# Nanobody mutations against Q8C9A2

The target is the protein with UniProt accession Q8C9A2.

Target sequence: PPEETLSLWKGEQARLKARVVDRDTEAWQRDPSFSGLQKVGGVDVSFVKGDSVRACASLVVLSYPELKVVYEDSRMVGLKAPYVSGFLAFREVPFLVELVQRLQEKEPDLMPQVVLVDGNGVLHQRGFGVACHLGVLTELPCIGVAKKLLQVDGLENNALHKEKIVLLQAGGDTFPLIGSSGTVLGMALRSHDHSTKPLYVSVGHRISLEVAVRLTHHCCRFRIPEPIRQADIRSREYI

Starting nanobody, numbered sequentially: QVQLQESGGGLVQAGGSLRLSCTTSGFTFSSFAFSWFRQAPGEEREFVGEISSSGDTIKYADSVKGRFTISRDNAKNTFYLQMNSLKTEDTAVYYCARDWVTNSGWGYDNWMDPWGQGTQVTVSS

Predicted structure:
């Protein structure tokens, strides 16, 4: 894309970033067993192989703690923005916001109290990943859950990083992702006893990192948290 | 018993140098990465740097990069923090820690196990 477009997107990210709340805002978040949490959302956008325009966006809502799907909405969509690293959200977020709006119209009682997003939150080139973007535009608590380490702010997938991954022995084990300033940008999480590849959890909006990591772990029957896994399954069915 | 003990702290003039040591016992030293942290009064612990088990990969916080050097000596079960060009802002209690993971893993206190007791570094102007 043109340099002017990238400049506008950076400006938009900076503007929206000011609205991010990186602390707990909901009563259930402060309860050690998440009492009061009943509905957890997951979102996904899956792309048609070989097609730069067509994708399927999905929103699911699961009961908590049962992790059973109680709502699903999947739509084929036409992507308007090109893929650019650090700006992925501009391709995806409009469609996810629409899915949330459709839920509000169709089944408002099923609105999730938190959404797990496949991608990063504050662990991002400009501190404003897809989970932050969705969270700010919907004002829902959002958690970023990435499958690969985004190598920004001094974070590198080097021998030291891999050595720390080896130290993760059981589901629930974590280590902090420390940026160059000494700031904790997220946590690497071994999400399941039988998964050796960690997840990289970061704050999106209206949640602390500690709660984000603990909830993500509680949502994992497999490596990938159930809300994200179920959204991905639905998306892949249409592509 | 798994233990880490810092030594080498003290008072030093700005622009000076100081070398801290962390002596370990009770485990196979060569199998682990290690870290240095520091804490000024009223502040949270701050990451200083980290060295891989092989010694080949070393990460530094931006605030100390170029001035501090981490090394290890597997024969002595000891790792070091060489601090050069010290500034008054470097005044803190310095802690060594073994990189380790607990089930609850939240924050630095739960990521490292064990920690040393700390050694005071004071940089005078």
């Amino acid at each position: 894309p043109p340099e002017e477009t990238l400049s506008l997107w950076k400006g938009e990210q900076a503007r929206l970033k000011a609205r991010v709340v990186d602390r707990d805002t909901e009563a259930w978040q402060r309860d050690p067993s998440f009492s009061g949490l009943q509905k957890v959302g997951g979102v996904d956008v899956s792309f048609v192989k070989g097609d730069s325009v067509r994708a399927c966006a999905s929103l699911v809502v699961l009961s908590y703690p049962e992790l059973k799907v109680v709502y699903e909405d999947s739509r084929m969509v036409g992507l308007k923005a090109p893929y650019v690293s650090g700006f992925l959200a501009f391709r995806e977020v409009p469609f996810l916001v629409e899915l949330v709006q459709r839920l509000q119209e169709k089944e408002p009682d099923l609105m999730p109290q938190v959404v797990l997003v496949d991608g990063n939150g504050v662990l991002h080139q400009r501190g404003f990943g897809v989970a932050c973007h969705l969270g700010v535009l919907t004002e829902l608590p959002c958690i970023g859950v990435a499958k690969k380490l985004l190598q920004v702010d001094g974070l590198e997938n080097n021998a030291l990083h891999k050595e720390k991954i080896v130290l993760l022995q059981a589901g629930g084990d974590t280590f902090p992702l420390i940026g160059s300033s000494g700031t904790v940008l997220g946590m690497a999480l071994r999400s399941h006893d039988h998964s050796t590849k960690p997840l990289y959890v970061s704050v999106g909006h209206r949640i602390s990192l500690e709660v984000a990591v603990r909830l993500t772990h509680h949502c994992c029957r497999f490596r990938i948290p159930e809300p994200i896994r179920q959204a991905d399954i639905r998306s892949r069915e249409y592509i | 018993q798994v233990q880490l003990q810092e030594s080498g702290g003290g008072l030093v003039q700005a622009g000076g140098s100081l070398r801290l040591s962390c002596t370990t016992s009770g485990f196979t030293f060569s199998s682990f990465a290690f870290s240095w942290f520091r804490q000024a009064p009223g502040e949270e612990r701050e990451f200083v740097g980290e060295i891989s088990s092989s010694g080949d990969t070393i990460k530094y916080a931006d605030s100390v990069k170029g001035r501090f050097t981490i090394s290890r000596d597997n024969a002595k079960n000891t790792f070091y923090l060489q601090m050069n060009s010290l500034k008054t802002e470097d005044t803190a209690v310095y802690y060594c820690a073994r990189d380790w993971v607990t089930n609850s893993g939240w924050g630095y206190d739960n990521w490292m196990d064990p920690w040393g007791q700390g050694t005071q570094v004071t940089v005078s102007s």

Every structure and effect on binding here is a computed prediction, presumably a reasonable guess, and none has been measured.

## Step 1: W111E

What happens when glutamate replaces Trp111 in the binder's CDR3?

Result: W111E gives a far poorer predicted binder, so the starting design remains the parent. Trp111 rests against target Lys164, Phe175 and Pro176, whereas the mutant cannot be placed with confidence. A short, charged side chain probably cannot cover this largely nonpolar patch.

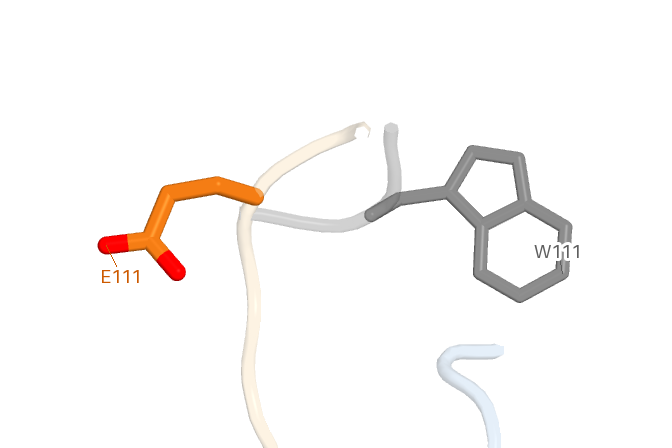
W111E, with the old binder overlaid on the new pose; close-ups show old side chains in gray, new ones in orange and nearby target residues (none here) in blue. Throughout, dashed lines are the polar contacts of just the one model drawn; only those that persist from model to model count as bonds in the text.

## Step 2: K59F and W106R

What if the binder trades charge for a ring in CDR2 and does the reverse in CDR3?

Result: K59F with W106R leaves predicted binding about the same, and neither is kept. Binder Phe59 gives up lysine's hydrogen bond to the target's Ile178 backbone and lies against Gly154, Gly179 and Ser180. Binder Arg106 only grazes target Glu210, where tryptophan covers both Glu210 and Val213. Gains and losses may cancel.

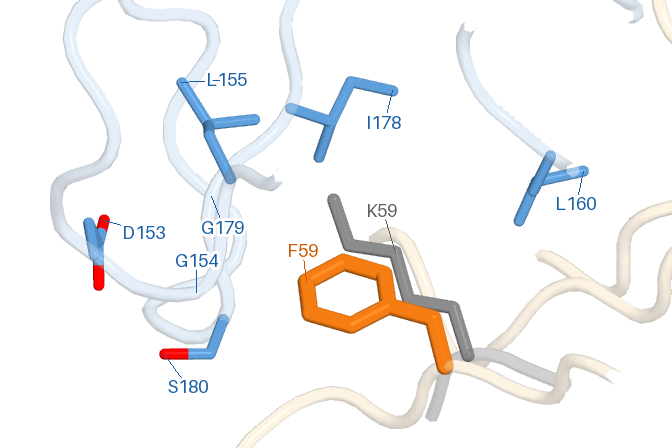
K59F among target Gly154, Ile178, Gly179 and Ser180.

## Step 3: K59R and W100F

How does the binder fare with two conservative swaps?

Result: K59R with W100F is far superior by the score and becomes the parent. Binder Arg59 retains the hydrogen bond to the target's Ile178 backbone, although it approaches the like-charged Lys164. In CDR3, Phe100 loses tryptophan's faint contact with target Leu167, while framework Phe37 now meets target Ile178. These shifts hardly explain so large a gain, and neither mutation can take the credit alone.

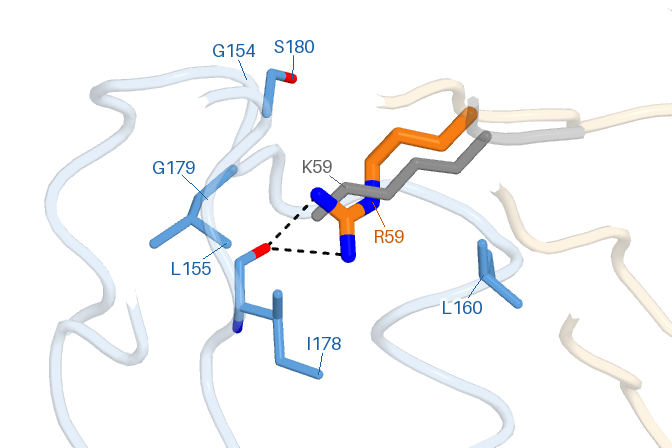
K59R beside target Leu155, Leu160 and Ile178.

## Step 4: W106N

What does a small, polar asparagine do at binder position 106?

Result: W106N is about level by the score and is set aside. Tryptophan's contacts with target Met187, Leu209 and Glu210 disappear, and asparagine finds no lasting partner. A new hydrogen bond from binder Thr102 to target Thr174 may compensate.

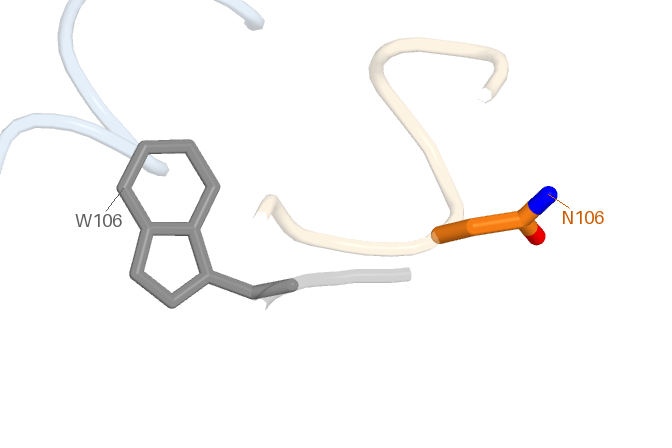
W106N in overlay, with no target residue near enough to draw.

## Step 5: A33K

What follows when Ala33 in the binder's CDR1 becomes lysine?

Result: A33K is expected to hurt greatly, so alanine stays. Ala33 just brushes target Leu160 and Glu163, and the lysine variant has no reliable pose. There may be too little room for a long, charged side chain, even beside an opposite charge.

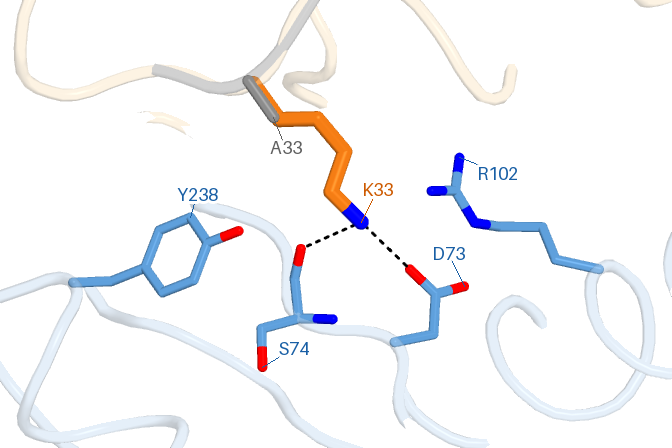
A33K in overlay, with target Asp73, Ser74, Arg102 and Tyr238.

## Step 6: A33D

And what about a shorter, negative side chain there?

Result: A33D is also far inferior by the score and is dropped. Alanine's light contacts again give way to an uncertain pose. Aspartate could repel target Glu163, but the losses with both charges suggest that this spot favors something small and neutral.

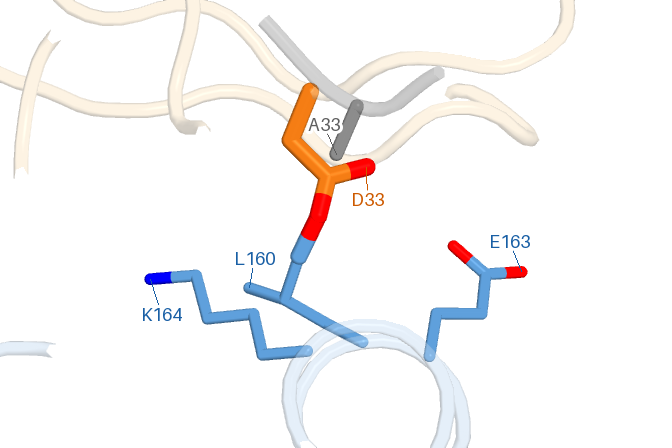
A33D near target Leu160, Glu163 and Lys164.

## Step 7: V101W

How does enlarging Val101 in the binder's CDR3 play out?

Result: V101W makes a better predicted binder and is carried forward. Valine touches target Leu167, Leu168, Asp173 and Thr174. Tryptophan lets go of Asp173 but keeps the rest, reaches Lys164 and Phe175, and hydrogen-bonds to the Thr174 backbone. Its broad ring probably bridges the target's helix and strand more fully.

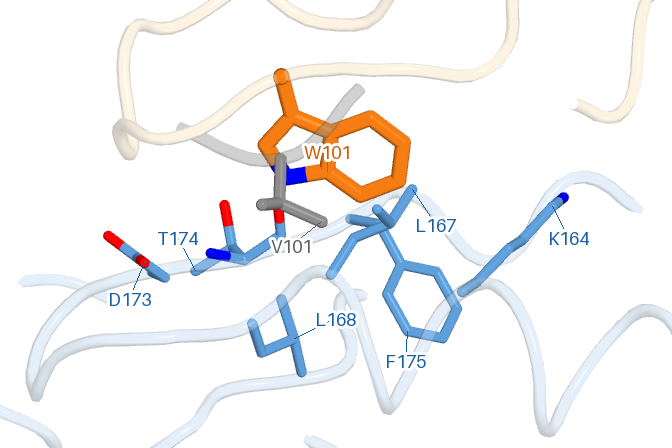
V101W with target Lys164, Leu167, Leu168, Asp173, Thr174 and Phe175.

## Step 8: M112N

Does it matter if Met112 in the binder's CDR3 becomes asparagine?

Result: M112N is expected to make little difference, and the parent stands. Neither side chain consistently touches the target, which may be why. Elsewhere contacts shuffle, with binder Trp106 moving from target Met187 and Leu209 to Val213 and Arg214.

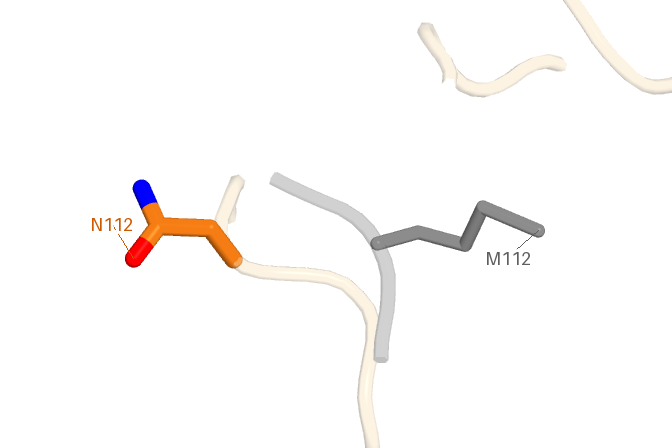
M112N in overlay, with no target residue in drawing range.

## Step 9: S52D

What is the effect of a negative charge at Ser52 in the binder's CDR2?

Result: S52D yields a far poorer predicted binder and is discarded. Aspartate sits against target Leu160 as serine does, but brings its charge close to target Glu163. Repulsion likely outweighs the contacts gained elsewhere, such as binder Thr57 with target Asn158.

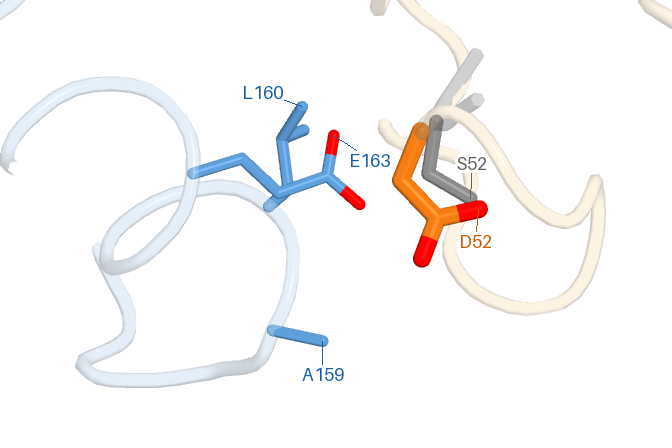
S52D beside target Ala159, Leu160 and Glu163.

## Step 10: M112W

What does tryptophan do at binder position 112?

Result: M112W roughly ties with the parent by the score and is not kept. Unlike methionine, it reaches target Pro176 and Ile178. However, binder Trp101 loses target Lys164 and Phe175, and binder Trp111 loses target Val184. The bulky ring may cost its neighbors as much as it adds.

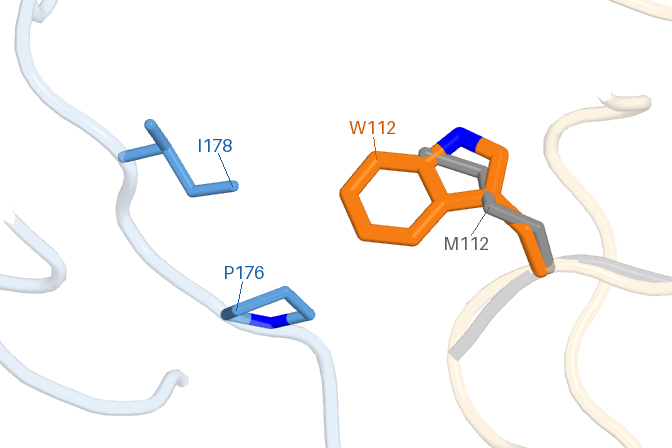
M112W with target Pro176 and Ile178.

## Step 11: M112F

How does phenylalanine compare with the parent's Met112?

Result: M112F is expected to help slightly and joins the parent. Binder Phe112 adds a contact with target Pro176 while the other contacts hold. The smaller ring seems to reach this nonpolar surface without unsettling its neighbors.

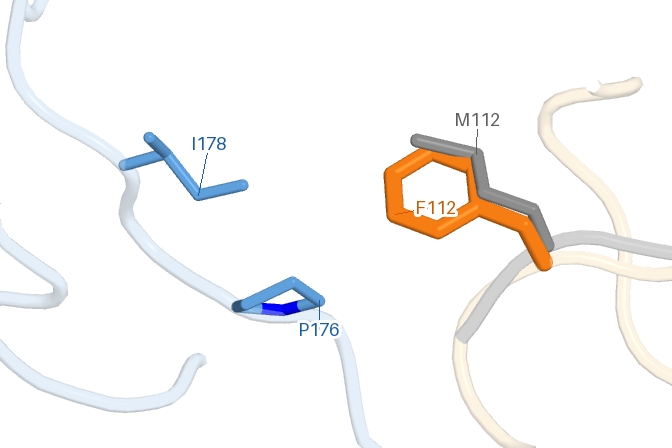
M112F with target Pro176 and Ile178.

## Step 12: E50Q and S52K

What if the binder's CDR2 loses a negative charge and gains a positive one?

Result: E50Q with S52K is far inferior by the score, so the parent is unchanged. Binder Glu50 and Ser52 both lean on target Leu160, and Glu50 forms a salt bridge with target Lys164. The double mutant has no dependable placement. Losing the bridge, crowding in a lysine, or both could be responsible.

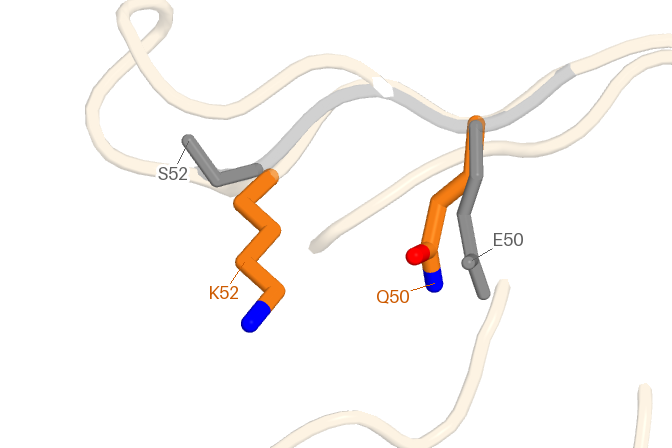
E50Q and S52K in overlay, with no target residue close enough to show.

## Step 13: W106R

What does arginine at binder position 106 do alone in this parent?

Result: W106R is expected to hurt greatly and is left out. Trp106 spans target Met187, Leu209, Glu210 and Val213, whereas arginine makes no steady contact. Binder Trp101 also slips off target Leu167, Leu168 and Phe175. The contrast with step 2 may reflect the different parent or the accompanying K59F there.

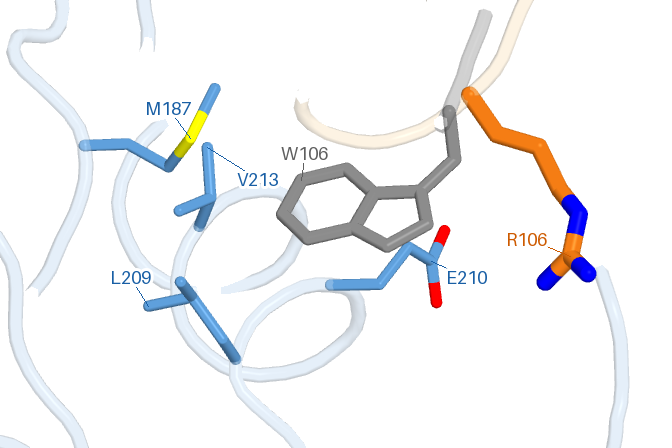
W106R with target Met187, Leu209, Glu210 and Val213.

## Step 14: W106N

How does asparagine at binder position 106 fare in this parent?

Result: W106N now gives a poorer predicted binder, and tryptophan stays. Asparagine touches and hydrogen-bonds to target Glu210 but abandons Met187, Leu209 and Val213. Binder Trp101 again loses target Leu167 and Leu168. Since this mutation is neutral in step 4, Trp106 may matter more once CDR3 carries Trp101 and Phe112.

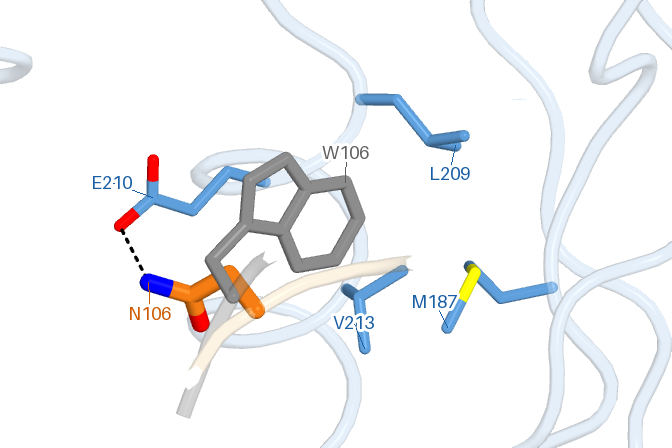
W106N with target Met187, Leu209, Glu210 and Val213.

## K59R, W100F, V101W and M112F together

The best design of the series comes from step 11 and is a far better predicted binder than the start.

Final sequence: QVQLQESGGGLVQAGGSLRLSCTTSGFTFSSFAFSWFRQAPGEEREFVGEISSSGDTIRYADSVKGRFTISRDNAKNTFYLQMNSLKTEDTAVYYCARDFWTNSGWGYDNWFDPWGQGTQVTVSS

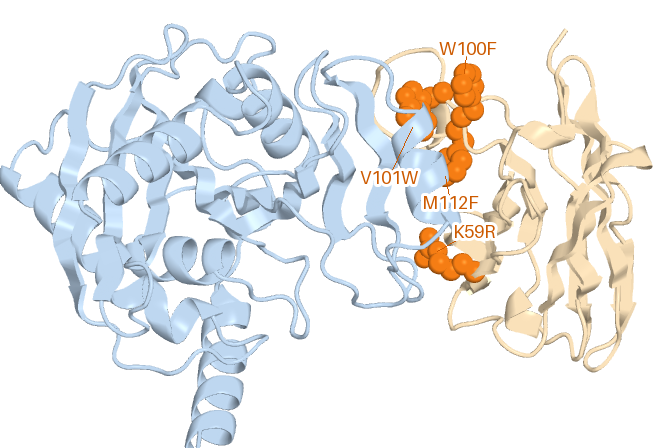
The final complex, with the target pale blue, the binder pale orange and the mutated side chains as orange spheres.

## What this target wants

The predictions favor an aromatic CDR3 over the target's nonpolar patches: binder Trp101 on Leu167, Leu168 and Phe175, Trp111 on Pro176, Val184 and Met187, and, in this final loop, Trp106 on Met187, Leu209 and Val213. Binder Phe112 adds a little at target Pro176. Binder Arg59 and Phe100 are favored as a pair, and in the final model they meet the target's Ile178 backbone and Leu167, respectively.

Facing target Leu160, Glu163 and Lys164, the predictions favor keeping the binder's salt-bridging Glu50 and its small, neutral Ala33 and Ser52. They argue against charge at binder positions 33, 52 and 111, and against arginine or asparagine at 106 in the final CDR3.